# Mutations in a minibinder against a Pectinidae phosphatase

The target was the low molecular weight phosphotyrosine protein phosphatase from Pectinidae.

Target sequence: MDDKSDQCGVLFVCMGNTCRSTMAEGILRHLLKERDLTEKYHVDSAAVMHWQVGNPIDKRTLAVLKENNIDPFHHVARQITRNDFYRFNYILGMDDFNVSDLLSMKPADSKAYIGLLGSFDPSAEDPVIHDPFCSSKTIFQSVYTRCYAACSGFLNRNTPRTTV

Starting binder sequence: MARIKLAIEGLEEPVEIETTNDPEDVYRKALEVARKHGEVVEAVLKASPDMVVVYFLFKNSFRPMVYAEYKNGRLVAQ

In silico complex, binder last:
């Protein structure tokens, strides 16, 4: 049994676990540190497909995080497991394909919330965060902005911060 | 008609193809291009009213991805 059982677990999921979900993981870890909430949350990311298992974070994701002064973190792509549905309270997909796959994998007795990360951005007209894999760096910057807004909205909703 | 881009290992520029609005046409044409660049072991087509994505796994290497987005039943550029 882990020693963090009273934490809120958040798992970000995309197809390959190298671009979008690692972007979101890096951003949420950063926001938690800024808000002094690191002890209240357990954060990770995973893939639907096994194809990228063992690979590092995509260089374009790392570049965008660095440009926004987000500290590097260690992560190796991994496939989501059945146990993840019991270890995490929120399992957040990037697009509708991710959410559909997650719902089909979710055990009936799991209490994990399954939904789109982008749904936590109140300003977004489209909550889907599209796969940037074959896209330009400008698209990766857009993914960052989308993930940042959604992660901030998630924390504002789940653990509102005190205005200074 | 839409133009889509396939990023393929070893090429500096993506390969562009033209397709109809049918996700199966996107899949078939993208697969034809992918097979010219390697032995395709597995392919997955994901399609919804708003989006089409094709993933390819090559036997020995990196996999290109075809990305296209639908708006109002029409493919748009990535």
């Amino acid at each position: 049994m882990d020693d963090k059982s009273d934490q809120c677990g958040v798992l970000f999921v995309c197809m390959g676990n190298t671009c979008r979900s690692t972007m979101a993981e890096g951003i949420l870890r950063h926001l938690l540190k800024e808000r002094d909430l690191t002890e209240k949350y357990h954060v990770d990311s995973a893939a639907v497909m096994h194809w990228q298992v063992g690979n590092p974070i995509d260089k374009r994701t790392l570049a965008v995080l660095k440009e926004n002064n987000i500290d590097p973190f260690h992560h190796v792509a991994r496939q989501i497991t059945r146990n993840d549905f019991y270890r995490f309270n929120y399992i957040l997909g990037m697009d509708d394909f991710n959410v559909s796959d997650l719902l089909s994998m979710k055990p009936a007795d799991s209490k994990a919330y399954i939904g789109l990360l982008g749904s936590f951005d109140p300003s977004a007209e489209d909550p889907v965060i599209h796969d940037p894999f074959c896209s330009s760096k400008t698209i990766f910057q857009s993914v960052y902005t989308r993930c940042y807004a959604a992660c901030s909205g998630f924390l504002n909703r789940n653990t509102p911060r005190t205005t200074v | 008609m839409a133009r889509i881009k396939l990023a393929i290992e070893g090429l500096e520029e993506p390969v562009e193809i033209e397709t109809t609005n049918d996700p199966e046409d996107v899949y078939r044409k993208a697969l034809e291009v992918a097979r010219k660049h390697g032995e395709v072991v597995e392919a997955v087509l994901k399609a919804s009213p708003d989006m089409v994505v094709v993933y390819f796994l090559f036997k020995n290497s990196f996999r290109p991805m075809v990305y296209a987005e639908y708006k109002n039943g029409r493919l748009v550029a990535q």

All structures and binding outcomes described here were predicted by computation, and none was measured.

## Candidate 1: S48F/Y55V

The binder mutations S48F/Y55V weakened the modelled interaction relative to the starting design, which served as the reference. Binder S48 had rested against target F97, while binder Y55 had contacted target M15 and W51 and hydrogen-bonded to D131. The candidate could not be placed reliably on the target. Valine lacks tyrosine's reach and hydroxyl, a plausible cost, but the bulky F48 may also have contributed.

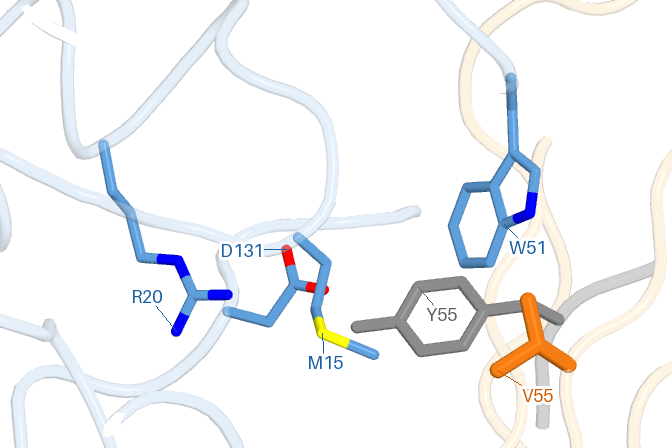
Y55V near target M15, R20, W51 and D131, with the old side chain gray, the new one orange and target residues blue. Each close-up shows one of several predicted models, with close polar atoms joined by dashes; the discussion ignores those that don't recur across predictions.

## Candidate 2: M65V

M65V was predicted to be tolerated, but brought no gain and was not kept. The methionine had lain against target D131, F133 and C134, whereas valine only grazed the last two. Close packing here therefore seemed dispensable.

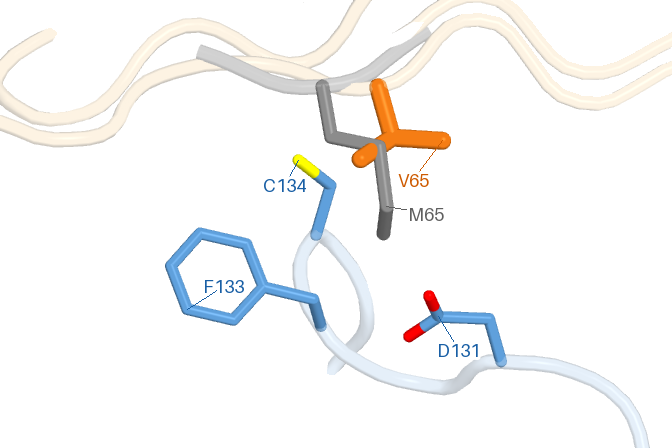
M65V beside target D131, F133 and C134.

## Candidate 3: Y55R/V66Y

Y55R/V66Y was expected to hurt, and the reference stayed. Binder V66 had made no stable target contact, and the candidate's binding position was uncertain. Arginine might in principle pair with target D131, but lacks the ring that had met M15 and W51. Both replacements of binder Y55 suggested a preference for tyrosine, although neither was tested alone.

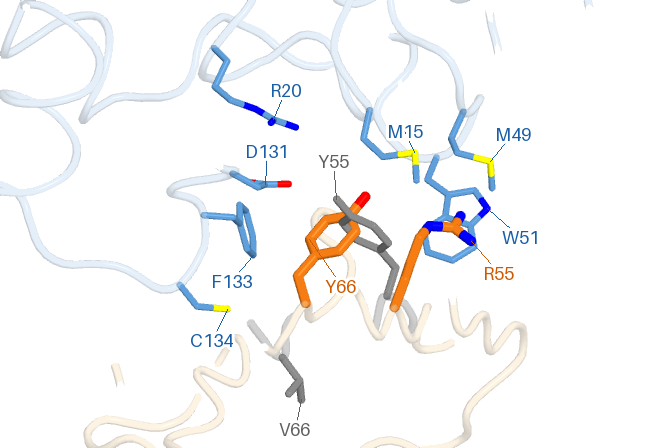
Y55R/V66Y laid onto the reference pose, with target residues including M15, W51, D131 and F133.

## Candidate 4: S61G/F62D

With S61G/F62D, predicted binding was about unchanged, and the pair was not adopted. Neither binder residue had touched the target consistently in the reference, which may explain the tolerance. That reading remained tentative, because the candidate had no dependable bound structure.

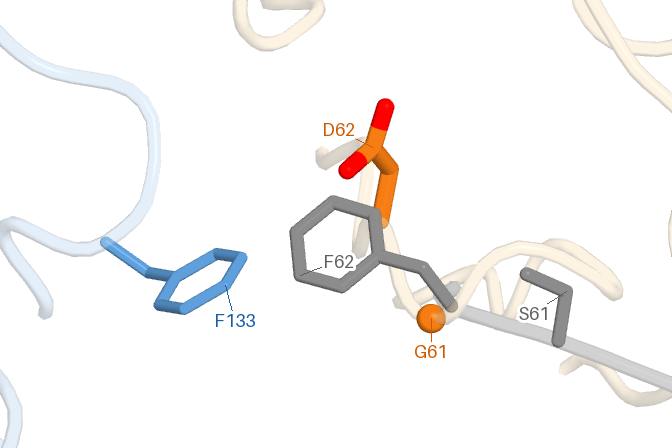
S61G/F62D near target F133.

## Candidate 5: S48N

The modelled interaction got stronger with S48N, and this candidate became the reference. Both serine and asparagine, on the binder's third strand, sat against target F97. The longer amide side chain may have fitted the ring better, but the contacts alone did not explain the gain.

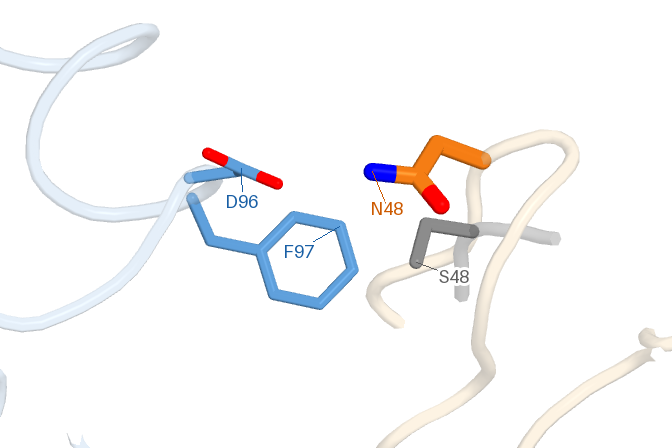
S48N beside target D96 and F97.

## Candidate 6: V53F/E69L

V53F/E69L was predicted to be severely damaging and was dropped. Binder V53, on the fourth strand, had nestled against target F97, while binder E69 had only brushed target H130. No reliable complex emerged. Phenylalanine may have crowded a space suited to valine, though losing the glutamate could also have mattered.

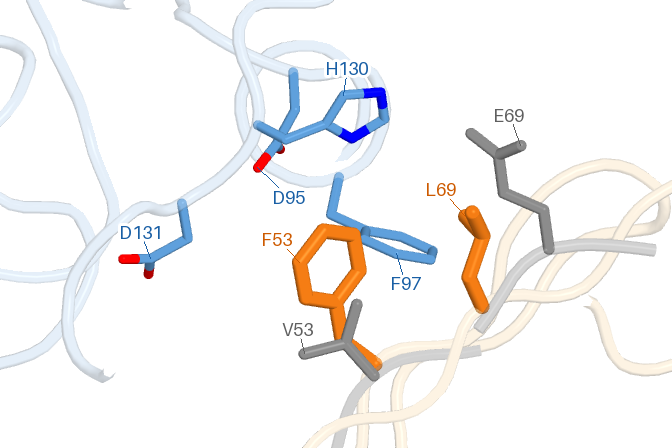
V53F/E69L superimposed on the reference pose, with target D95, F97, H130 and D131.

## Candidate 7: R63M/Y67Q

R63M/Y67Q was expected to help, and both mutations joined S48N in the reference. On the binder's fifth strand, R63 had leaned on target F133, which methionine touched only lightly. Binder Y67 had contacted and hydrogen-bonded to target H130. Glutamine stayed against H130 but bonded to the backbone of target D131 instead, and binder M51 also gained contact with H130. A flexible amide may suit that stretch of target loop, although neither mutation could be credited separately.

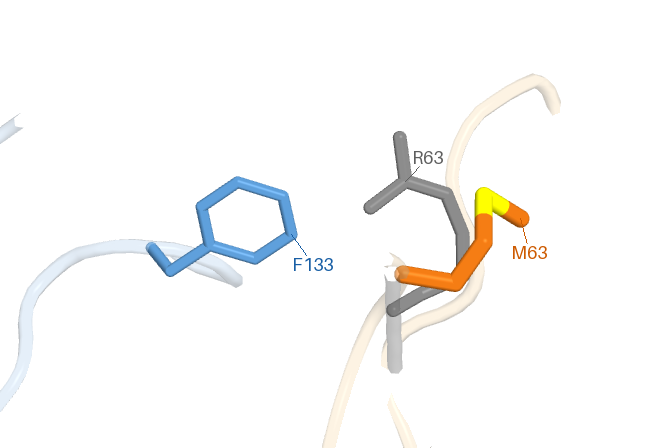
R63M next to target F133.

## Candidate 8: E42L/M65Y

E42L/M65Y made the modelled interaction much weaker and was discarded. Binder E42 had both touched and hydrogen-bonded to target W51, and binder M65 had met target D131 and C134. The new contacts could not be established. Leucine's side chain cannot form that hydrogen bond, and a rigid tyrosine may not fit where the smaller valine had been tolerated.

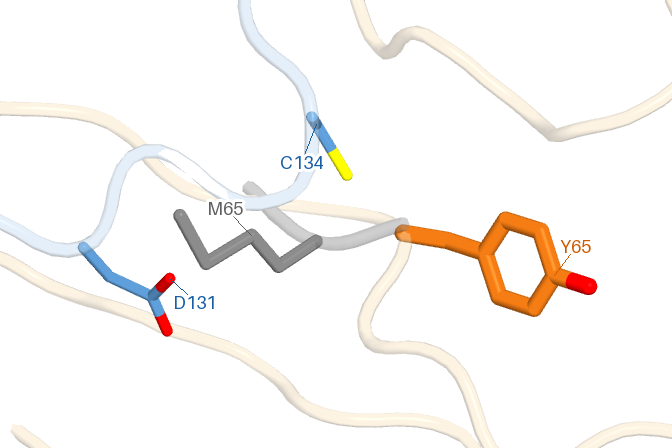
M65Y with target D131 and C134.

## Candidate 9: F56E/F62Y

The pair F56E/F62Y was expected to hurt badly, so the reference held. Binder F56 had only skimmed target W51, while binder F62 in this reference lay against target W51, Q52 and F133. The candidate's placement was unresolved. A charge in place of a hydrophobic strand residue might have disturbed the binder's fold, or the added hydroxyl at position 62 might have fitted poorly.

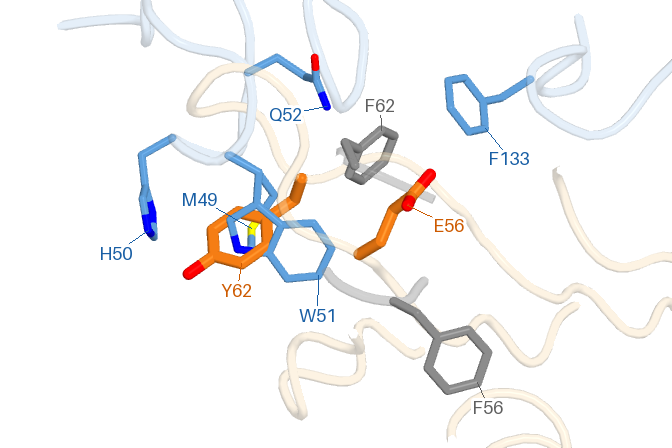
F56E/F62Y laid onto the reference pose, near target M49, H50, W51, Q52 and F133.

## Candidate 10: M51L/Q67H

M51L/Q67H was predicted to be damaging and was not retained. Binder M51 had spanned target F97 and H130, but leucine reached only F97. Histidine at binder position 67 still touched H130 but lacked the hydrogen bond to the target D131 backbone. Elsewhere, binder A7 lost contact with target C134, and binder D50 no longer sat near the like-charged target D96. The lost contacts apparently outweighed any relief from repulsion.

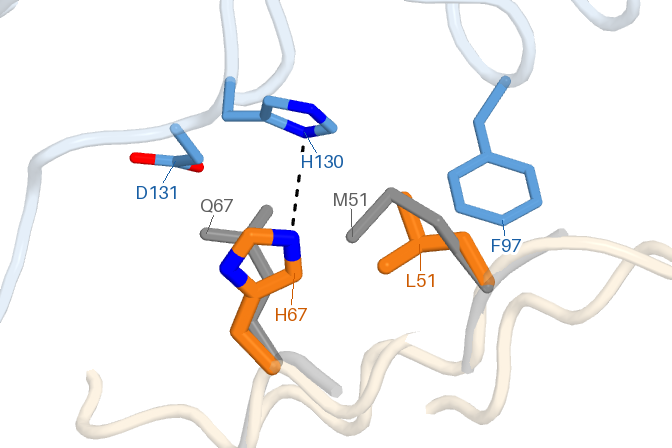
M51L/Q67H beside target F97, H130 and D131.

## Candidate 11: K46I/L57V

A far weaker modelled interaction ruled out K46I/L57V. Binder K46 had lain along target F97 and formed a salt bridge with D101, while binder L57 had contacted target W51. With no trustworthy bound structure, the explanation rested on chemistry: isoleucine cannot make the salt bridge, and valine may be too short to reach the tryptophan.

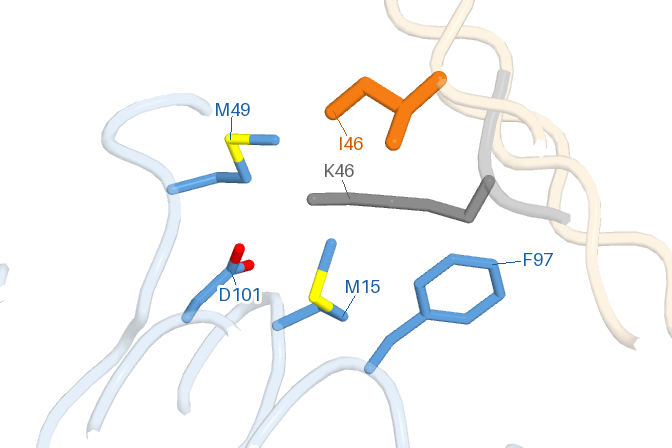
K46I among target M15, M49, F97 and D101.

## Candidate 12: K46E/L57F

K46E/L57F was predicted to be highly damaging, leaving the reference unchanged. The binder again had no clear placement. Glutamate would put a negative charge near target D101, potentially turning attraction into repulsion, while phenylalanine might crowd target W51.

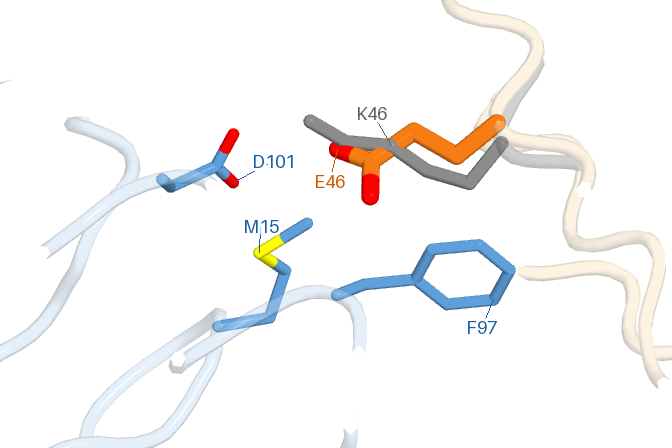
K46E near target M15, F97 and D101.

## Candidate 13: A7S/L57K

With A7S/L57K, the modelled interaction got weaker, and neither mutation was kept. Binder position 7 still met target C134, position 57 still met target W51, and binder E69 even gained a hydrogen bond to target H130. Lost contacts thus did not explain the result. More polar side chains may simply have been poorer partners for these largely nonpolar groups.

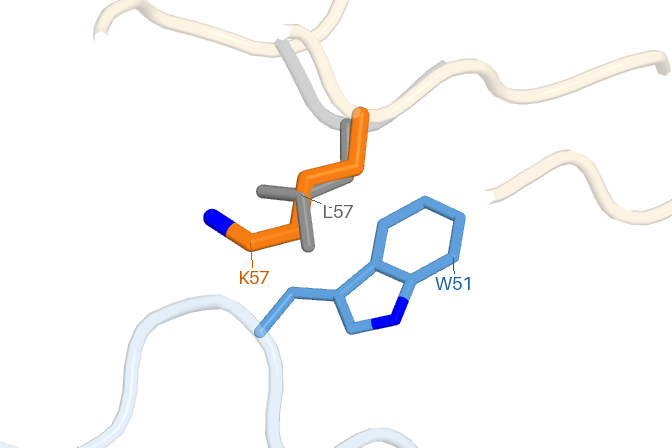
L57K beside target W51.

## Candidate 14: K46I/Q67H

K46I/Q67H was expected to hurt greatly and was set aside. It removed the lysine that had paired with target D101 and the glutamine that had bonded to the target D131 backbone, and no convincing complex was obtained. Every candidate lacking binder K46 had fared very poorly, suggesting that the lysine mattered, though each carried a second mutation.

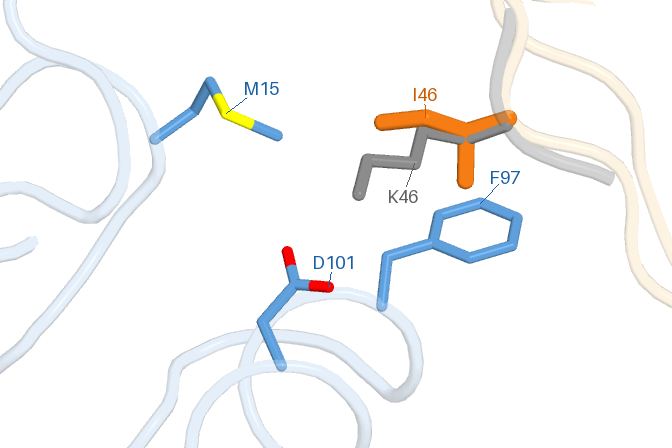
K46I overlaid on the reference pose, with target M15, F97 and D101.

## Candidate 15: D50K/P64A

D50K/P64A was predicted to be strongly advantageous and became the reference. In a binder loop, D50 had sat near the negatively charged target D96, and lysine formed a salt bridge there instead. Binder P64 had grazed target C134, whereas alanine made no lasting contact.

Elsewhere, binder M63 gained contact with target M15, binder M65 with target F133, and binder Q78 with target H130, while binder F62 lost its contact with F133. The charge reversal offered a plausible explanation, but removing proline from the fifth strand may also have helped its neighbours settle.

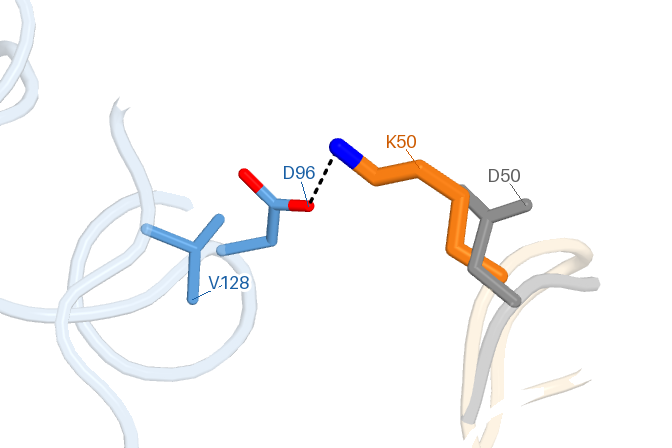
D50K near target D96 and V128.

## The final design

Candidate 15 was the best overall. It carried S48N/D50K/R63M/P64A/Y67Q, its interface was predicted with confidence, and its modelled interaction was far stronger than the starting design's.

Final binder sequence: MARIKLAIEGLEEPVEIETTNDPEDVYRKALEVARKHGEVVEAVLKANPKMVVVYFLFKNSFMAMVQAEYKNGRLVAQ

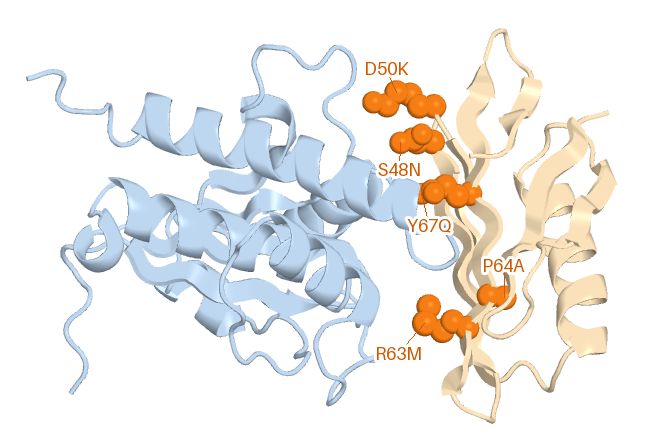
The final complex, with the target pale blue, the binder pale orange and side chains that differ from the start as orange spheres.

## What this target wants from a binder

Around target F97, the predictions favored positive charges and moderately sized side chains. Binder K46 and K50 paired with target D101 and D96, respectively, while binder N48, M51 and V53 surrounded the ring. Only N48 had shown its benefit in isolation, so the other preferences were inferred from contacts and paired mutations.

At target W51, the favored arrangement combined hydrophobic binder residues V44, L57 and M63 with a hydrogen bond from E42. Binder Y55 added an aromatic ring against target M15 and W51 and a hydrogen bond to D131. Along the target loop from H130 to C134, the predictions preferred a long, flexible binder M51 reaching H130 and an amide at binder position 67 bonding to the D131 backbone. Binder position 65 tolerated a smaller side chain.

The predictions argued against acidic residues facing target D96 or D101, and against giving up the polar interactions of binder E42, K46, Y55 or Q67. They also disfavored candidates with aromatic bulk at binder positions 53, 57 or 65, or a charge at 56 or 57.